The binder covered a long surface of its target, a DUF5678 domain-containing protein from Cyanobacteriota. That surface ran from a group of helices, along an extended stretch of backbone, to a helix and neighbouring strands where aromatic side chains lay among arginines. The binder, a 65-residue miniprotein, met it mainly with an N-terminal loop, two strands and the second of its two helices. All structures and binding changes described here were computed, not measured in the laboratory.

Target sequence: MNTKELLQQVKYILDDRGNQTAVQMDLELWQKLQPLLKSLSAHEEIQQRRKNLDEIIPWEEFQLELAAMNFPTIYNCPEDFISAIKESFARGGLHIARRLAYRGVELYPDREILNKYARILAPPVVKVSPSSPERRQNFLANHEWLKENRFKYRGRWIALRNGKLLGNAADVDELVAQVGDLKGIFFTRVV

Starting binder, the first working design: SMYDFDPKNFVLVEVEQEGPQIPMPMSKEAYEALMKALEGKSEEERAKVIDKYLLPFIKDRIDNA

Here is the predicted structure of the unmutated complex.
Amino acid sequence: MNTKELLQQVKYILDDRGNQTAVQMDLELWQKLQPLLKSLSAHEEIQQRRKNLDEIIPWEEFQLELAAMNFPTIYNCPEDFISAIKESFARGGLHIARRLAYRGVELYPDREILNKYARILAPPVVKVSPSSPERRQNFLANHEWLKENRFKYRGRWIALRNGKLLGNAADVDELVAQVGDLKGIFFTRVV
Amino acid sequence: SMYDFDPKNFVLVEVEQEGPQIPMPMSKEAYEALMKALEGKSEEERAKVIDKYLLPFIKDRIDNA
């Protein structure tokens, strides 16, 4: 029986004045409603976290917030988060992946991969400006080095300054630790 | 893109992020469009605009983490 037919079979329990006070429904209908009730409860929580403003949340934003709130019955282990982060990001849901990574770290702070995802997905601190002439020239020198050397380092992270290779590694965090100072140093994975 | 820009005619844009800074070369026209897109926006809204330009770097780091 489809959901509409089940809804048509709901019975109302009335008080002595004829006011509806309860509902009786088939167990099958109750079981079909459980996922929707979980989504509704999550929606109400999201609305409260947005400080109860009279604001309509776009459906896409609601989907992002729902995934980020992490209901315990949905995400029972670190691997659930890892899979969800990667799937959300692959679908273009950067904000979902970001919230999942932060929630995952909160619940499983000792899982290094989740901490790594949280660092990768951290929101940028936006200071957008043209670089100095010195930094522009540094970038060009690094670009020329890459044109000549990219095939040697394909798939690896490299650190460059003024056209000089300072180091390389399979992982960017390892490379950052090797170099020690991020200032004036161009980091990239060679494609 | 680091591999796809005009080295004789570009603007190098800096974006701060946790970890390595990500320089973004772009045409003067693209830079002006970016600055217009950021104008009058909150910090959160500006971050969403910048995230679009960071996606290739984020994707690469996620795929290889």

## Design 1: Q21K

Q21, on the binder's second strand, formed a hydrogen bond to target R135. Q21K was predicted to be a regression from the working design. The variant could not be placed reliably on the target, but a likely cause was that lysine brought a positive charge to an arginine that had previously had a neutral partner.

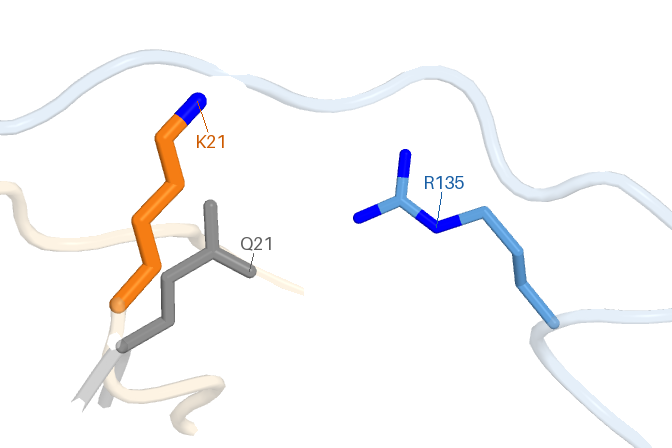
Q21K beside target R135, with the old side chain in gray, the new one in orange and the target's residues in blue. Only one of the repeated predictions is pictured each time, with dashes for its possible hydrogen bonds; the discussion ignores those that don't recur across predictions.

## Design 2: E16P/N64D

Binder E16, on the first strand, paired its backbone with target V125 and touched K127, while binder N64, on the second helix, lay against target R189. The predicted outcome was a loss of affinity, and no dependable pose emerged. Proline lacks an amide hydrogen and may have disrupted the strand pairing, although the two mutations were not tested apart.

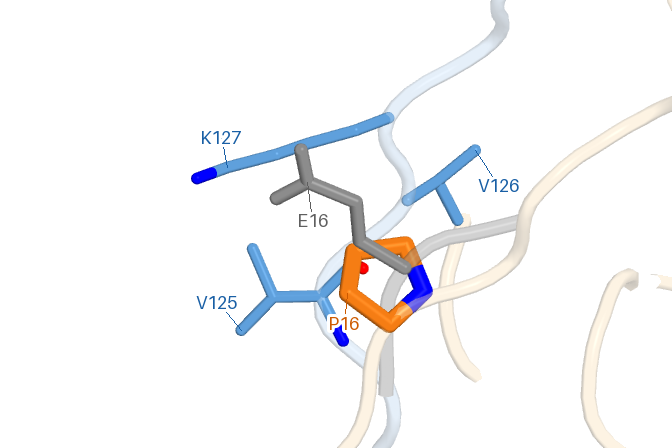
E16P with target V125, V126 and K127.

## Design 3: L12E

L12, on the binder's first strand, shared a backbone hydrogen bond with target S131 and rested against F139. L12E yielded a binder expected to be looser. Its placement was uncertain, though a carboxylate would plausibly be a poor substitute for leucine beside an aromatic ring.

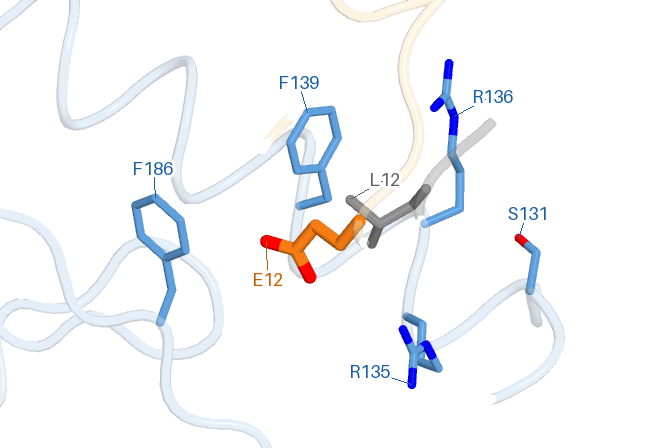
L12E among target S131, R135, R136, F139 and F186.

## Design 4: M2S/F5P

In the binder's N-terminal loop, M2 touched target F139, N142, H143, L146 and F186, and binder F5 touched target F139, L140 and H143. M2S/F5P left the modelled hold looser, with no well-defined pose. Removing two large nonpolar side chains probably uncovered part of this patch, but the share of each mutation was unknown.

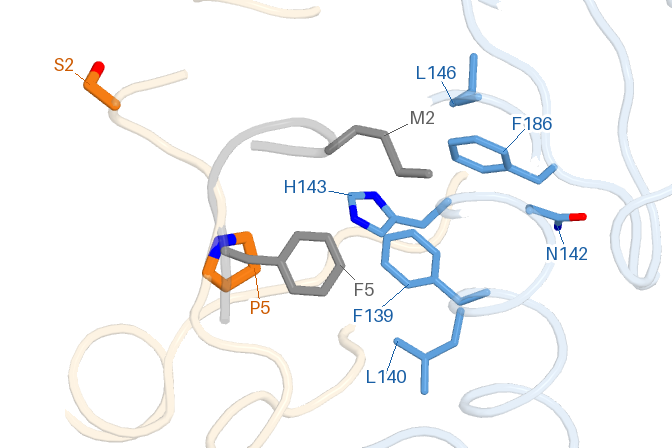
M2S/F5P laid onto the earlier design's pose, with target F139, L140, N142, H143, L146 and F186.

## Design 5: L38I

L38, on the binder's first helix, leaned on target V128. The prediction put L38I behind the working design and gave no trustworthy arrangement of the complex. Isoleucine branches closer to the backbone and may have suited the helix less well, though no contacts were available to support this.

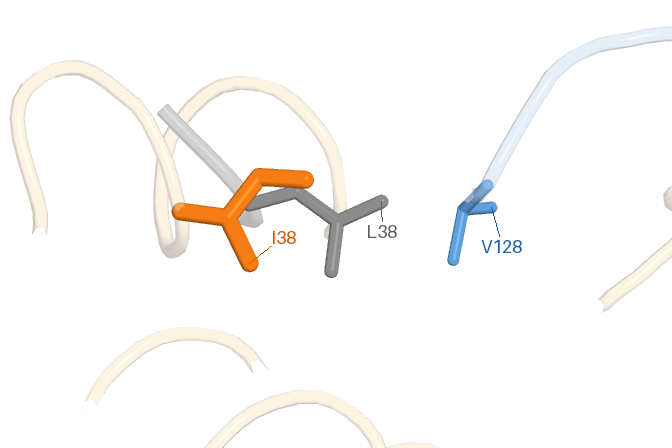
L38I next to target V128.

## Design 6: K8Q

K8, in the binder's N-terminal loop, had no lasting contact with the target. For K8Q, the computed result was lower affinity. The variant's position was unresolved, and the contacts offered no explanation.

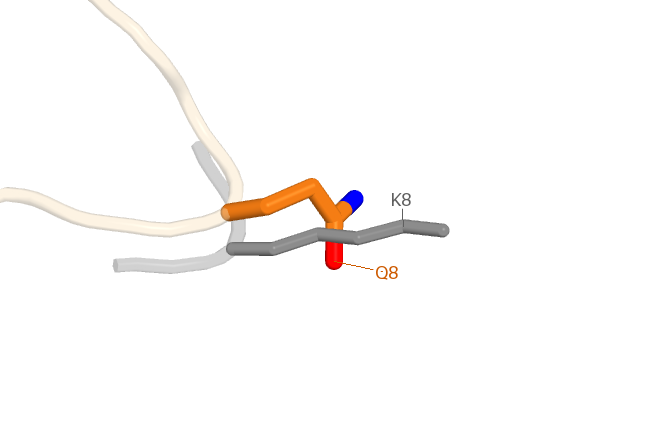
K8Q, with no target residue near enough to be drawn.

## Design 7: D51E

D51, on the binder's second helix, formed a salt bridge with target R98 and touched L94 and P124. D51E yielded a binder predicted to be tighter, which became the working design. The glutamate kept the same partners. Its extra methylene may have let the charges meet more comfortably, but the contacts themselves showed no difference.

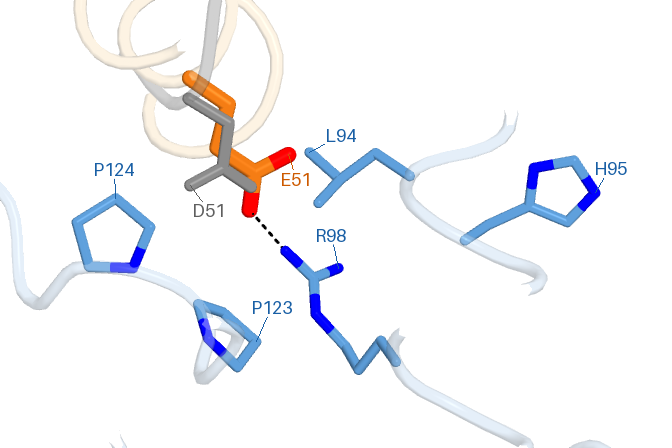
D51E with target L94, H95, R98, P123 and P124.

## Design 8: D60Y

Farther along that helix, binder D60 made a salt bridge with target R189. D60Y loosened the predicted hold relative to the working design. The tyrosine touched and hydrogen-bonded to target W157 and R189, but the salt bridge was gone and binder R61 lost its contact with target W157. The new bonds apparently did not make up for these losses.

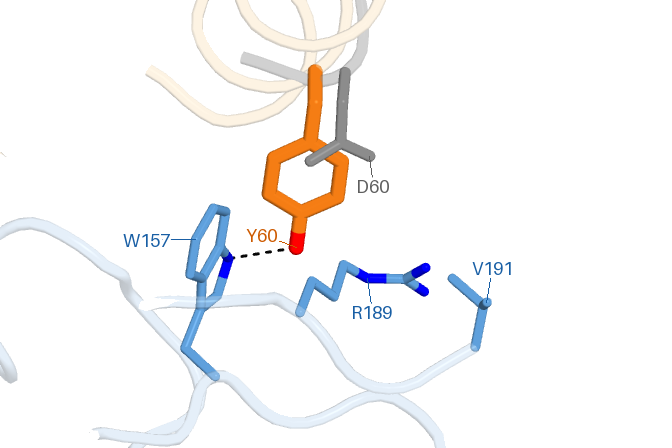
D60Y with target W157, R189 and V191.

## Design 9: L12D

In the working design, binder L12 lay against target S131, R135 and F139, with its backbone bonded to S131. L12D was computed to be a large regression. The aspartate only grazed these residues, the backbone bond disappeared, and binder M2 lost contacts with target F139, N142 and H143. A short, charged side chain seemed unable to fill leucine's place, with effects that reached the N-terminal loop.

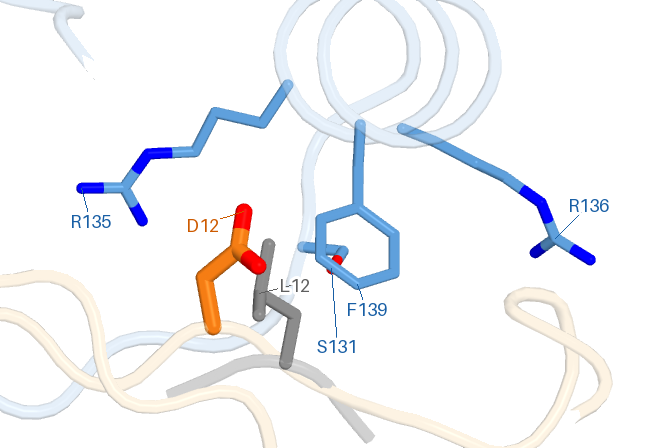
L12D with target S131, R135, R136 and F139.

## Design 10: P20L

P20, on the binder's second strand, sat against target F187. The predicted outcome of P20L was a gain of affinity, and the mutation joined D51E in the working design. Leucine retained that contact, while elsewhere binder M35 reached target V128 and binder E14 lost a backbone bond to target S129. A longer nonpolar side chain probably fitted this hydrophobic spot better, and removing proline may also have eased the strand.

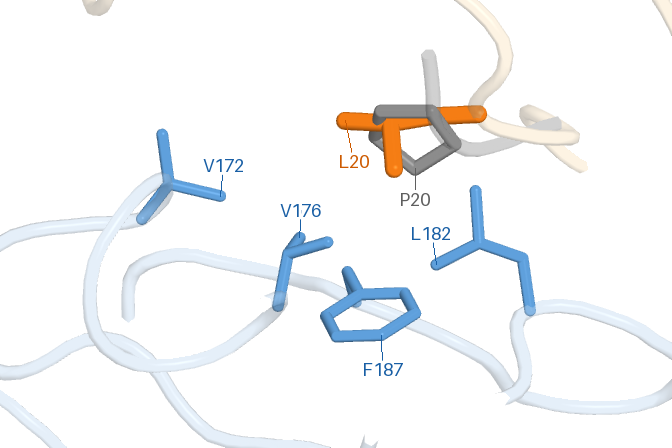
P20L with target V172, V176, L182 and F187.

## Design 11: V15F/E51D

Binder V15, on the first strand, only brushed target P124 and V125. Binder E51, here returned to its starting aspartate, bridged to target R98 and touched L94 and P124. V15F/E51D yielded a tighter binder in the model, and both mutations were carried forward.

F15 settled against target V126, and binder E14 gained a backbone bond to target V128. Binder D51 kept target R98 and L94 as partners but lost P124. Since glutamate had earlier been preferred at position 51, the new ring was the likelier source of the gain, although V15F was never tested alone.

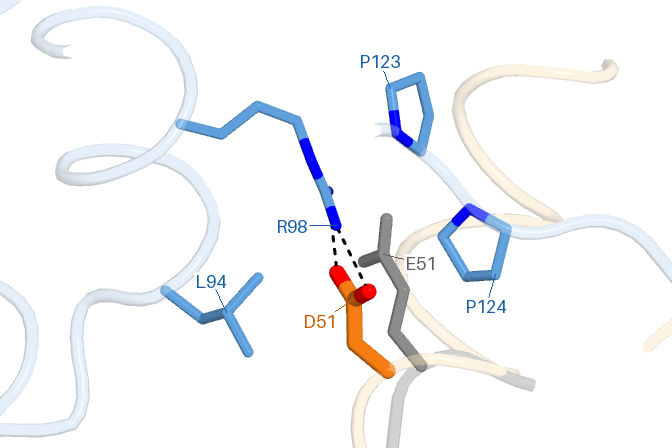
E51D with target L94, R98, P123 and P124.

## Design 12: P25F

P25, on the binder's second strand, rested on target F139. P25F left the computed hold looser than that of the working design. Despite its size, the phenylalanine scarcely met F139, and binder M2 shifted away from target F139 and F186. The space around this ring was probably too crowded for a bulkier neighbour.

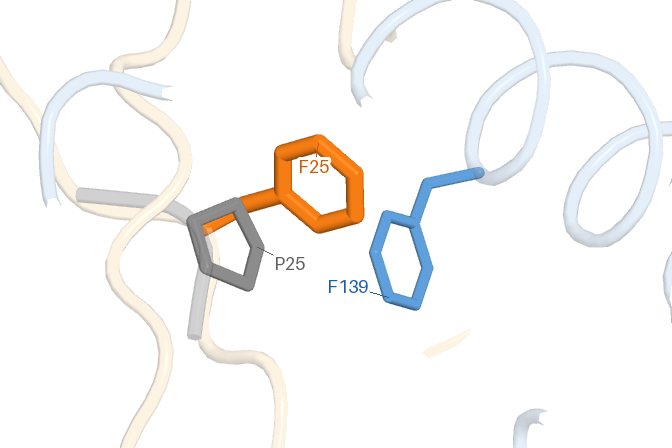
P25F beside target F139.

## Design 13: R61Q

R61, on the binder's second helix, lay against target I120 and W157. R61Q was predicted to fall far behind the working design. Glutamine still touched both residues, yet binder L12 and E14 lost backbone bonds to target S131 and V128, respectively. Arginine's long, cationic side chain may have suited the tryptophan ring better, but the local contacts did not explain so large an effect.

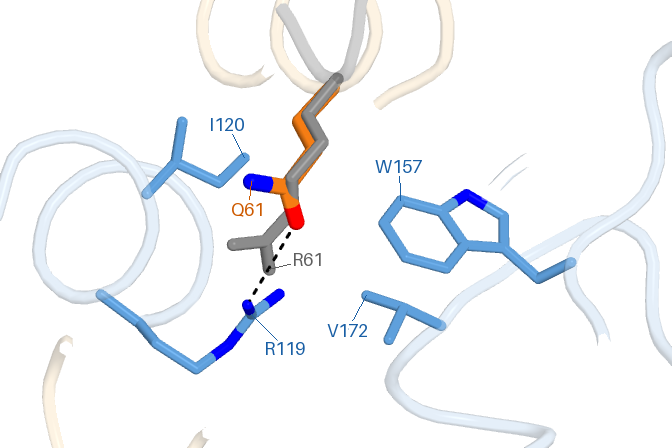
R61Q with target R119, I120, W157 and V172.

## Design 14: F10L/A47L

Binder F10, in the N-terminal loop, covered target R136, F139 and L140, and binder A47, on the second helix, touched target P123. The predicted outcome was a large loss of affinity. L10 gained a backbone hydrogen bond to target R136 but no longer reached L140, while L47 spread to target R98 and P124. Either the missing ring or the added bulk on the helix could have been responsible.

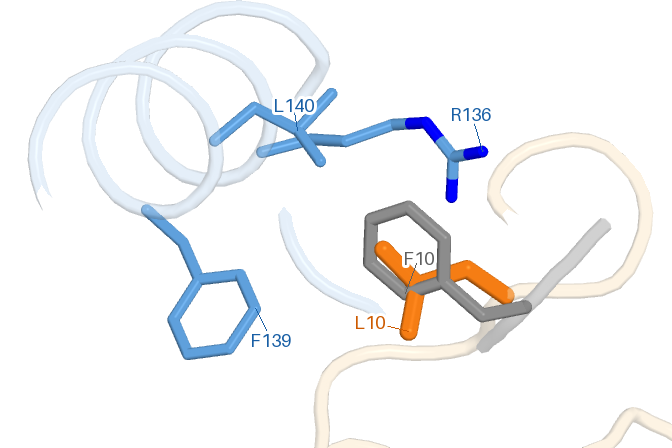
F10L with target R136, F139 and L140.

## Design 15: L12V

Binder L12 now contacted target S131, R136 and F139, its backbone still paired with S131. L12V yielded a binder modelled as looser. Valine touched target R135 and F139 but lost the pairing, and binder E14 lost hydrogen bonds to target V128 and S131. Taken with the two acidic variants, this suggested that the position needed leucine's reach as well as its nonpolar character.

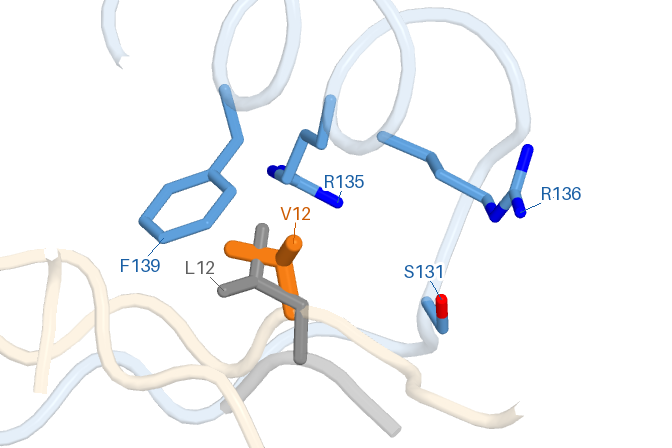
L12V with target S131, R135, R136 and F139.

## Design 16: E14V/P23Y

On the first strand, binder E14 paired with the backbone of target K127 and V128, hydrogen-bonded to S131 and formed a salt bridge with R135. On the second, binder P23 touched target F139 and F186. E14V/P23Y weakened the predicted hold. V14 kept only the backbone bond to target K127, whereas Y23 retained both aromatic partners. The lost polar contacts were a plausible cause, but crowding by tyrosine could not be excluded.

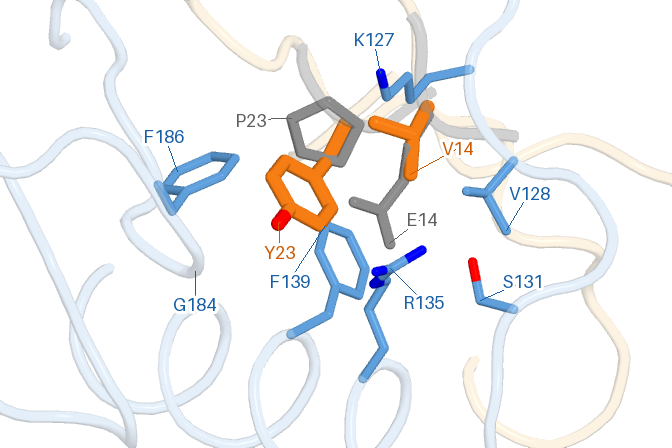
E14V/P23Y with target K127, V128, S131, R135, F139 and F186.

## Design 17: K48V

K48, on the binder's second helix, lay along target H95. K48V was a predicted regression from the working design. Valine made no persistent contact with the target, and binder E14 lost its backbone bonds to target K127 and V128. The new side chain was probably too short to reach the histidine, and valine is also less favourable in helices.

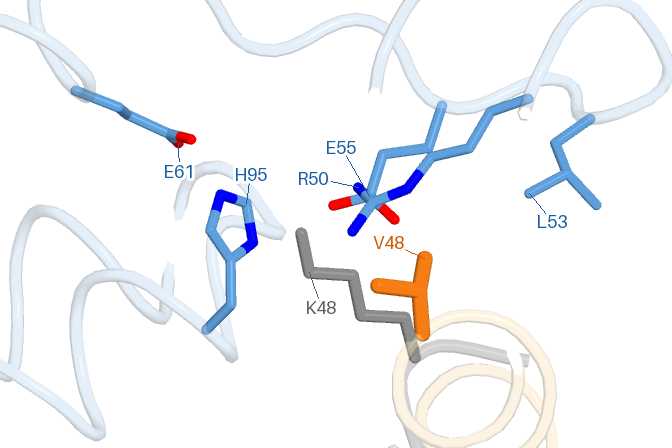
K48V with target R50, L53, E55, E61 and H95.

## What the target asked of a binder

The best of the series was design 11, which differed from the start by V15F/P20L and was predicted to bind far better, with a confidently modelled interface.

Final sequence: SMYDFDPKNFVLVEFEQEGLQIPMPMSKEAYEALMKALEGKSEEERAKVIDKYLLPFIKDRIDNA

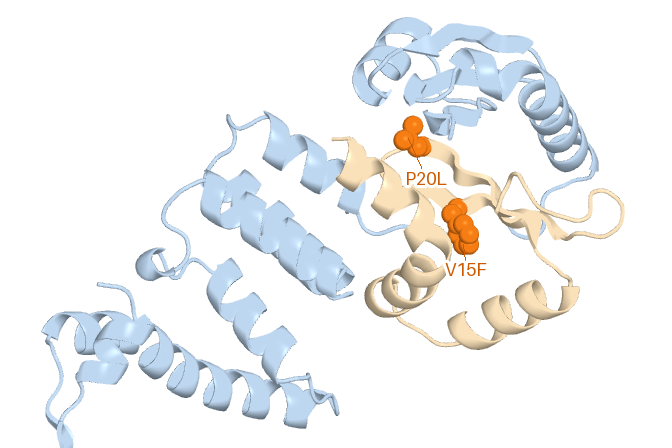
The final complex, with the target in pale blue, the binder in pale orange and the side chains that differ from the start as orange spheres.

The predictions favoured a close nonpolar fit around target F139, supplied by binder M2, F5, F10, L12, P23 and P25. Leucine at 12 outranked every replacement, and compact proline at 25 outranked phenylalanine. The other positions in this group were changed only in paired mutations. The predictions also favoured a first strand that paired with the target's backbone between V125 and S131, through binder L12, E14 and E16. Larger hydrophobic side chains were favoured at binder position 20, where leucine met target V172 and F187, and probably at 15, where phenylalanine met target V126.

On the binder's second helix, nonpolar I50, L54, L55, I58 and I62 covered the surface around target F89, I120 and P124, though none was varied. The preferred charged residues were acids facing target arginines, with binder 51 at R98 (glutamate ranked above aspartate when changed alone), 60 at R189 and, less certainly, 14 at R135. Long basic side chains were preferred at binder 48 and 61, against target H95 and W157.

The predictions argued against a positive charge facing target R135, and against acidic, shortened or oversized side chains around target F139. Proline in the pairing strand was also suspect. Even the mild binder mutations L38I and K8Q lowered the predicted affinity, so neither chemical similarity nor a lack of target contact made a change safe.